Designing a minibinder against an SH3b domain-containing protein

The target was an SH3b domain-containing protein, and the sequence used may represent just one domain of it.

Target sequence: MNRKLRRTLASAACALALAAGTLLGTAATAHADGHGSGWYGVWAANVNIRTGGEWCQIAPSVDRCPNVQAQVGAPRAVFVYCQVEGDQVVGGNPYWVWVATTDNTRGYMASYYLNNRTDWIDGLPLC

Its binding site combined a helical stretch, bearing both polar and hydrophobic side chains, with nearby strands and loops. The binder was a 64-residue helical miniprotein.

Starting binder sequence: SSREFREAYRRLARIEETGEATEDDERFLRDFLEEFGDSTIRRQAVLRRLIRRWFARRRRRRSR

In silico complex, binder last:
């Protein structure tokens, strides 16, 4: 029902570029850019890294995850462990990610703020 | 599965917001507890704990 996947479709179309894709590994590299868990850049300033109780842990939102543990912003990166559909859509992106800062502070942030072209990150497991 | 988890989550979230559960809701949540009772997957364990807490609160209200 929530059809804000226009960016995802565009990314998939680009990833299917035939010119390079006729050789072996091209589809894998283009579609597996997330590498699962790993470091991702943050493009916005003052992005809150949030925690809360069980409802936050299951499907995060600002309301469910009231405790701000840290703020990160460009050009910093976060280590992303997994992704999940949140209770809140941010910037048209329904997903949130569980992350750690460079000083090992952990929490949720909206996936919208990651430097990544799609809402859903290929290869990144569900939380 | 992801689909079963999402459905159990949606039902419990709505019940928590409205205070009302249907017989179908209760059956679905009970089936979830039976299927995922021993799961070590973090999200399933957390949801299982929330569902068990809801049943415990519901039993108190019904016994009164």

At the start, binder helices 1 and 3 lay against target E54, W55 and I58, with further contacts reaching target R64, E85 and the terminal C127. All structures and binding outcomes here were predicted by computer, and none was measured. Each design was made from the best one so far, called the incumbent, and every swap was in the binder.

The first design combined R42M and V46A in helix 3. R42 had no stable partner, while V46 rested against target E54 and I58. Predicted affinity was higher, and this became the incumbent. M42 lay against target W98 and C127, the backbones of binder residues 42 and 43 hydrogen-bonded to that of C127, and binder A46 and R49 reached target Q57. A smaller residue at 46 may have let the helix settle while methionine found a hydrophobic patch, but neither swap was tested alone.

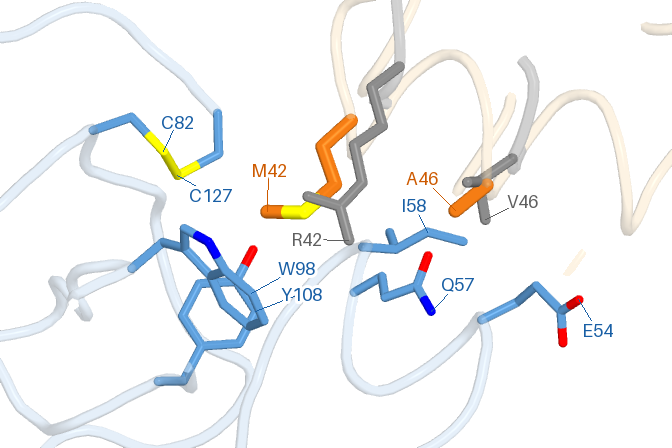
R42M and V46A near target E54, Q57, I58, W98 and C127, with old side chains gray, new ones orange and target residues blue. Only one of the repeated predictions is pictured each time, with dashes for its possible hydrogen bonds; the text follows the consensus of the predictions, so the two can differ.

Next came A46R, replacing the alanine that touched target E54, Q57 and I58. The design scored far below the incumbent. No reliable bound arrangement emerged, which suggests that arginine was too bulky for this spot, despite the negative charge of target E54 nearby.

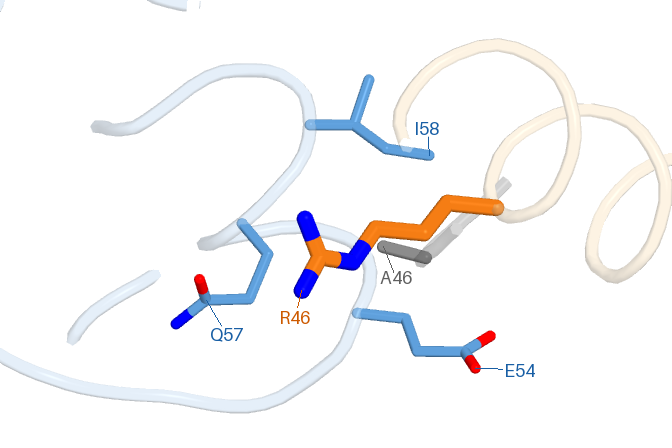
A46R beside target E54, Q57 and I58.

Y9A, in helix 1, removed a tyrosine that contacted target W55, I58 and R64 and hydrogen-bonded to R64. The swap was expected to enhance affinity and was kept. A9 only grazed target W55, and binder A46 and L50 lost touch with target I58. These losses do not explain the gain, though the large ring may have been awkward to accommodate.

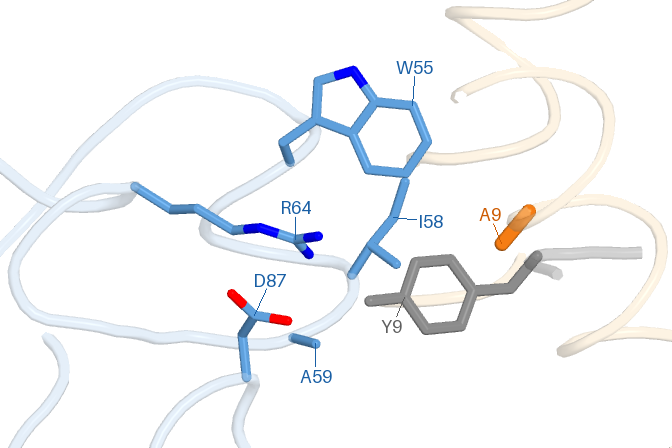
Y9A with target W55, I58 and R64.

L50F and R53H were made together in helix 3, where L50 lay on target E54 and W55 and R53 formed a salt bridge with E54. Predicted affinity was much lower, and the binder could not be placed with confidence. The rigid phenyl ring may have crowded the target helix, and histidine, shorter and mostly neutral, would be a poor substitute in a salt bridge.

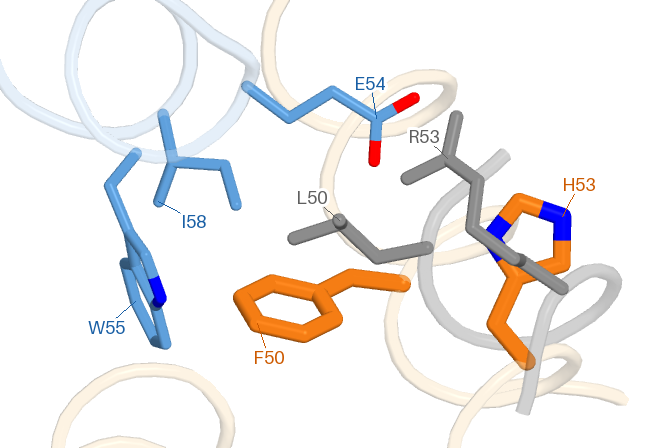
L50F and R53H near target E54, W55 and I58.

Another design paired L50F with E16K. E16, in helix 1, touched and hydrogen-bonded to target W55, which binder L50 also contacted. The pair was predicted to diminish binding sharply and gave no dependable complex. Phenylalanine at 50 was common to this design and the previous one, making it a suspect, although the charge reversal at 16 could also have mattered.

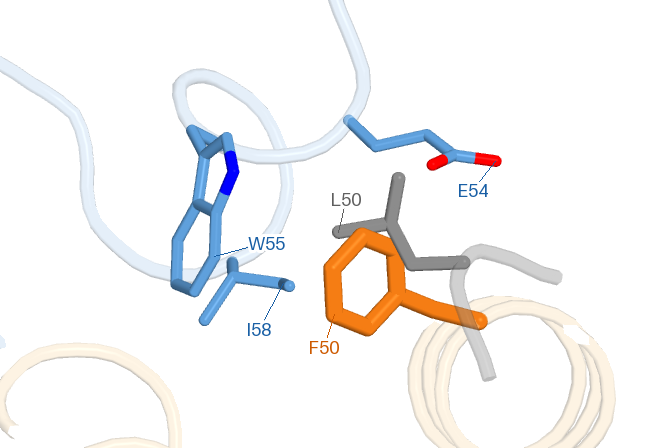
L50F beside target E54, W55 and I58.

L33A changed a helix 2 residue with no lasting target contact, and its companion A46L changed the alanine facing target E54 and Q57. This design scored far below the incumbent, with its placement uncertain. Leucine may have been too large at 46, while removing L33 could have loosened the binder's own fold.

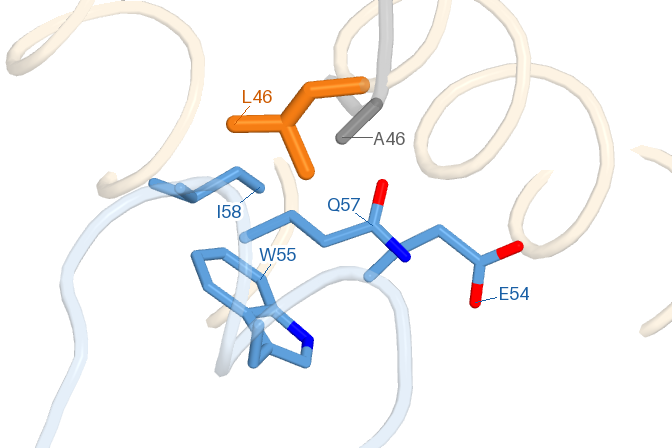
A46L overlaid on the incumbent's pose, with target E54, W55, Q57 and I58.

A13H and R43S followed. A13, in helix 1, touched target W55, and R43, in helix 3, shared a backbone hydrogen bond with target C127. The design was predicted to bind much more tightly and became the incumbent. H13 stayed on W55. S43 kept the backbone bond, added a side-chain hydrogen bond to the C127 backbone and touched target I58. Binder I41 gained contact with C127 and binder L50 with I58, though M42 no longer packed against C127. Serine's short polar side chain plausibly suited the target's terminus, but histidine may share the credit.

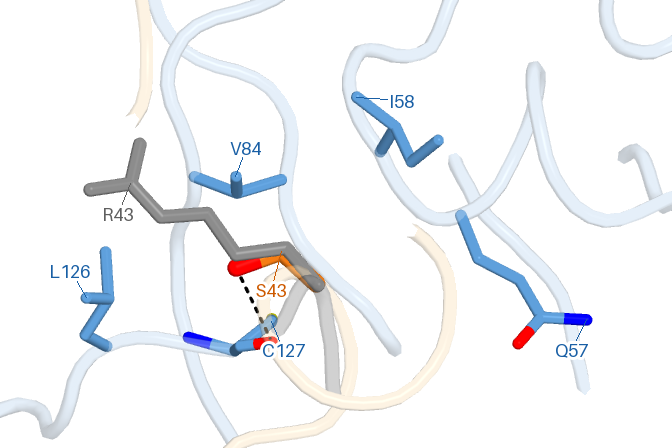
R43S among target Q57, I58, V84, L126 and C127.

F5W and L50M altered a helix 1 phenylalanine resting on target I58 and the leucine spanning target E54, W55 and I58. Predicted affinity was far lower, and no trustworthy pose was found. Both swaps preserved hydrophobic character, so shape may have been the problem: tryptophan is larger than phenylalanine, and methionine lacks leucine's branch.

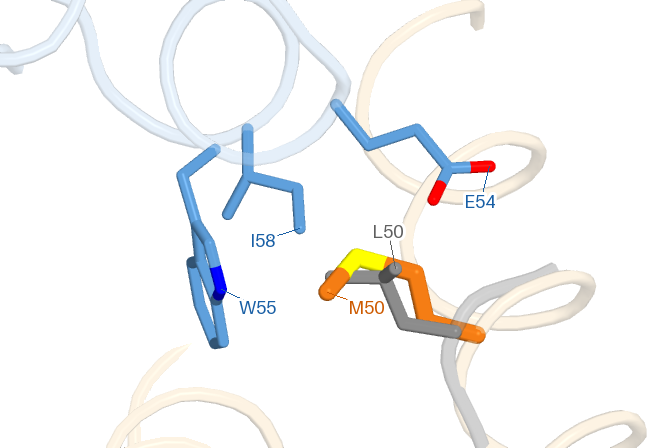
L50M with target E54, W55 and I58.

A9K was then combined with S43P. A9 just brushed target W55 and I58, while S43 touched I58 and hydrogen-bonded to target C127. The swaps were expected to reduce affinity greatly. K9 lay along W55 and I58, and binder F5 lost its I58 contact. P43 touched I58 and C127 without hydrogen bonding. Proline has neither a backbone NH nor a hydroxyl, a likely cost here, although renewed bulk at 9 may have contributed.

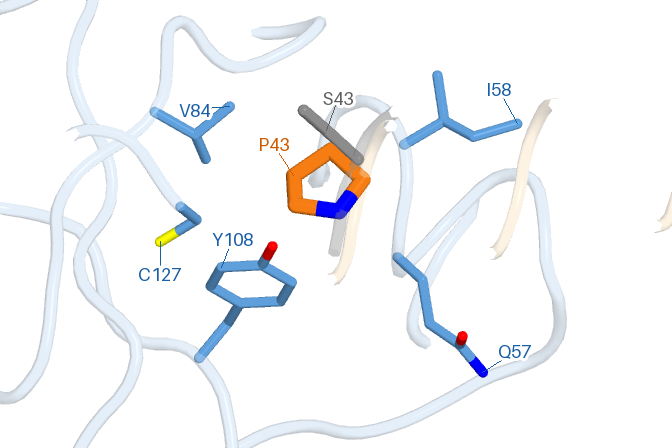
S43P near target Q57, I58, V84, Y108 and C127.

E16F and S43M replaced residues that hydrogen-bonded to target W55 and C127, respectively. The result scored far below the incumbent. F16 still touched W55, and M43 reached target I58, V84 and L126, but the hydrogen bonds at both positions were gone. Added hydrophobic contact apparently could not make up for them.

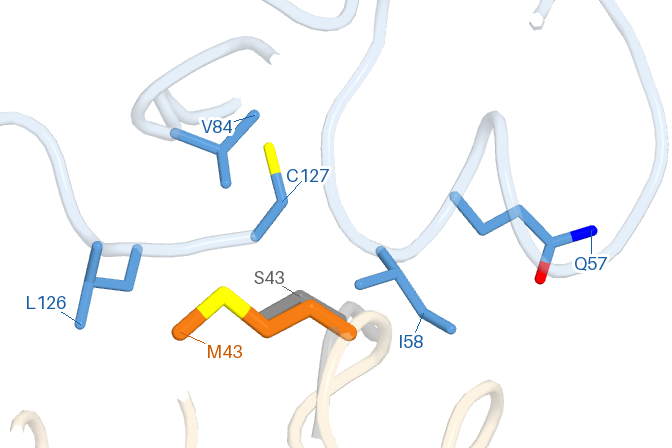
S43M among target I58, V84, L126 and C127.

E16L came with I41L, changing the glutamate on target W55 and a loop isoleucine lying against target L126 and C127. This design was predicted to bind more weakly. Both leucines kept those neighbors, but L16 could not hydrogen-bond to W55, and binder S43 lost its side-chain bond to C127 and its contact with target I58. Either the lost polarity or a small shift of the loop could account for the drop.

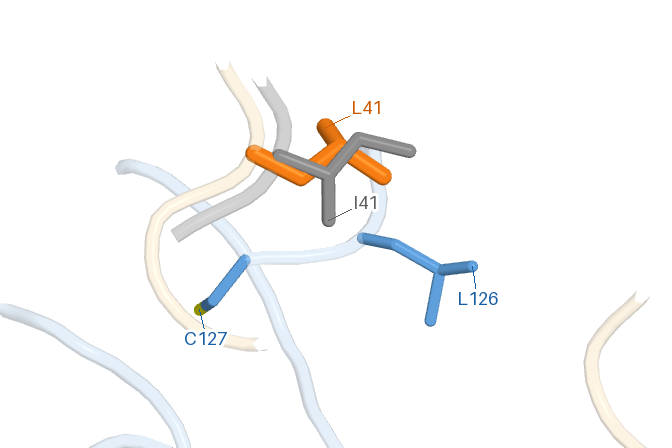
I41L beside target L126 and C127.

I41E and A46V were tried next, at positions touching target L126 and C127 and target E54 and Q57, respectively. Predicted affinity was much lower. E41 left L126 and scarcely reached C127. V46 added contact with target I58, but the side-chain hydrogen bonds from binder S43 to C127 and from binder R49 to Q57 disappeared. A carboxylate probably suited the hydrophobic terminal residues poorly, and valine may have nudged helix 3.

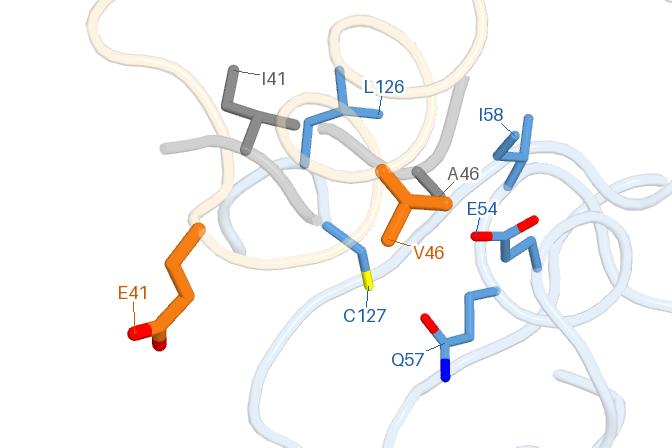
I41E and A46V with target E54, Q57, I58, L126 and C127.

L50Q and R53A replaced the leucine on target E54, W55 and I58 and an arginine paired with E54. They were predicted to diminish binding. Q50 kept E54 and I58 but lost W55, A53 had no persistent partner, and binder R49 lost its hydrogen bond to target Q57. The missing salt bridge and the poorer cover of the tryptophan were both plausible causes.

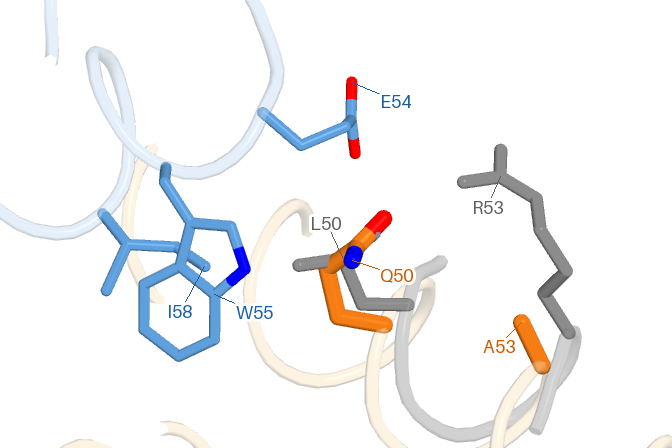
L50Q and R53A near target E54, W55 and I58.

F5I alone changed the ring that rested on target I58. It scored below the incumbent. I5 made no consistent contact with the target, and the other contacts were unchanged, so phenylalanine probably supplied a reach that isoleucine lacked.

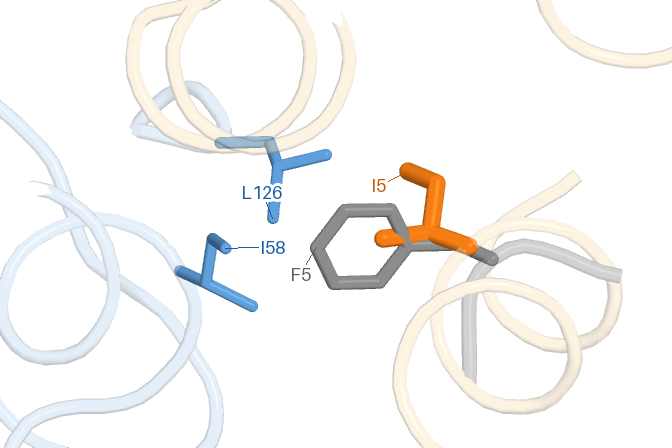
F5I with target I58 and L126.

A46E and R53M both involved neighbors of target E54: A46 touched it and target Q57, while R53 formed a salt bridge to it. The design was predicted to bind far more weakly, and its bound position was unresolved. Adding a larger, negative side chain beside E54 while removing a positive one likely brought both crowding and repulsion.

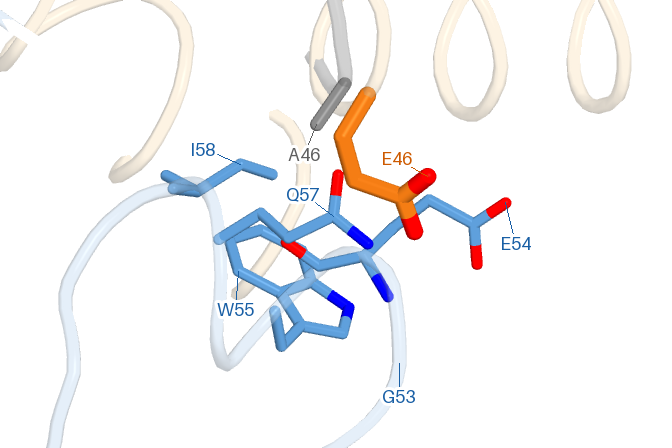
A46E overlaid on the incumbent's pose, with target G53, E54, W55, Q57 and I58.

I41W was a single swap of the loop residue against target L126 and C127. It was expected to reduce affinity substantially. W41 lost L126 and only skimmed C127, while binder S43 gave up target I58 and traded its side-chain bond to C127 for one to the backbone of target Q57. New contacts, including a hydrogen bond from binder H13 to target R64, did not compensate. The indole was probably too large to sit where isoleucine had.

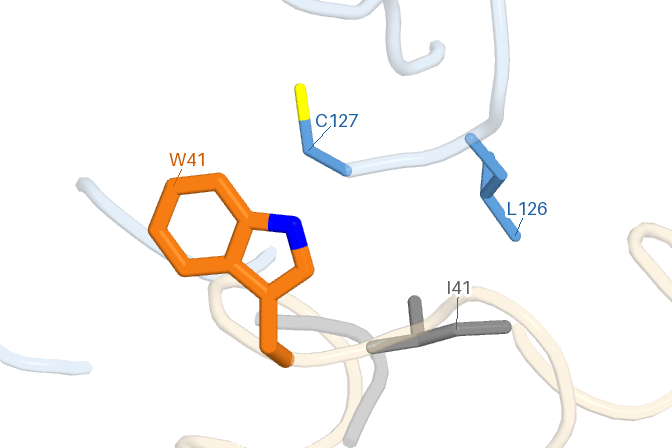
I41W beside target L126 and C127.

H13E and S43A changed the histidine on target W55 and the serine that touched target I58 and bonded to target C127. Predicted affinity was far lower. E13 kept W55 and formed a salt bridge with target R64, but also sat near the negative target D87. A43 retained I58 and the backbone bond, lacking only the bond made by the hydroxyl. Repulsion, the missing hydroxyl or both may have outweighed the new salt bridge.

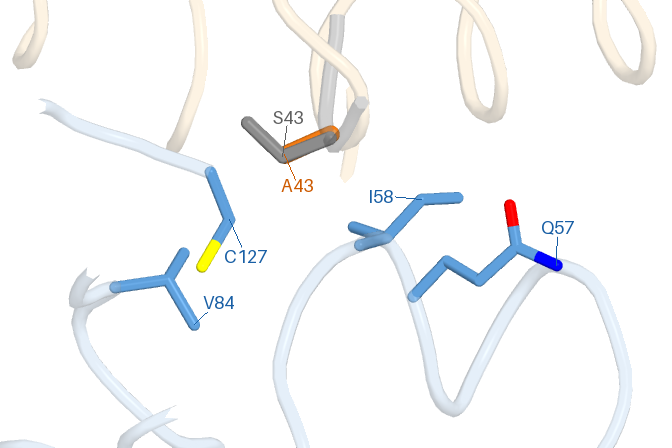
S43A among target Q57, I58, V84 and C127.

The best design overall was the incumbent established by A13H and R43S, which also carried Y9A, R42M and V46A. It was predicted to bind much more tightly than the starting binder.

Final binder sequence: SSREFREAARRLHRIEETGEATEDDERFLRDFLEEFGDSTIMSQAALRRLIRRWFARRRRRRSR

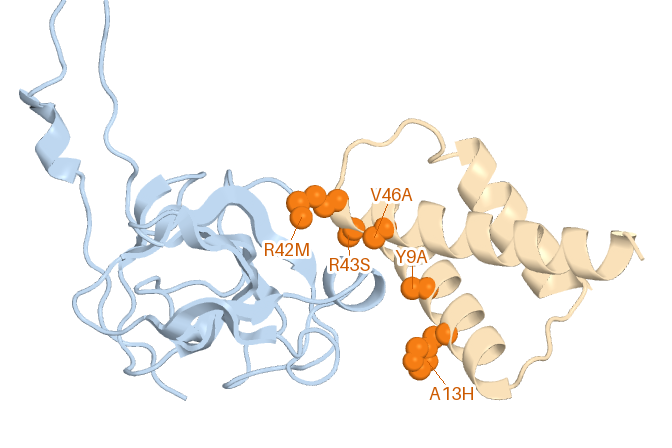
The whole final complex, with the target pale blue, the binder pale orange and side chains that differ from the start as orange spheres.

The predictions favored a binder that held both the target's helical stretch and its C-terminus. At the terminus, they favored isoleucine at binder position 41 against target L126 and C127, methionine at 42 against target W98, and serine at 43, whose hydroxyl joined the backbones of 42 and 43 in bonding to C127. Along helix 3, the preferred pattern was a small alanine at 46, leucines at 47 and 50 over the target's I58 and W55 patch, and arginines at 49 and 53 paired with target E54. In helix 1, binder F5 reached target I58, R6 paired with target E85, and L12, H13 and a hydrogen-bonding E16 surrounded target W55, with alanine preferred to tyrosine at 9.

The clearest things to avoid, each tested alone, were arginine at 46, tryptophan at 41 and isoleucine at 5. Paired swaps argued more tentatively against other enlargements of A46, replacing L50, removing the charge at 53, giving up the hydrogen bonds at 16 or 43, and placing an acidic residue at 13 or 41. Overall, predicted affinity seemed to depend more on side chains of fitting size and well-placed hydrogen bonds than on added bulk.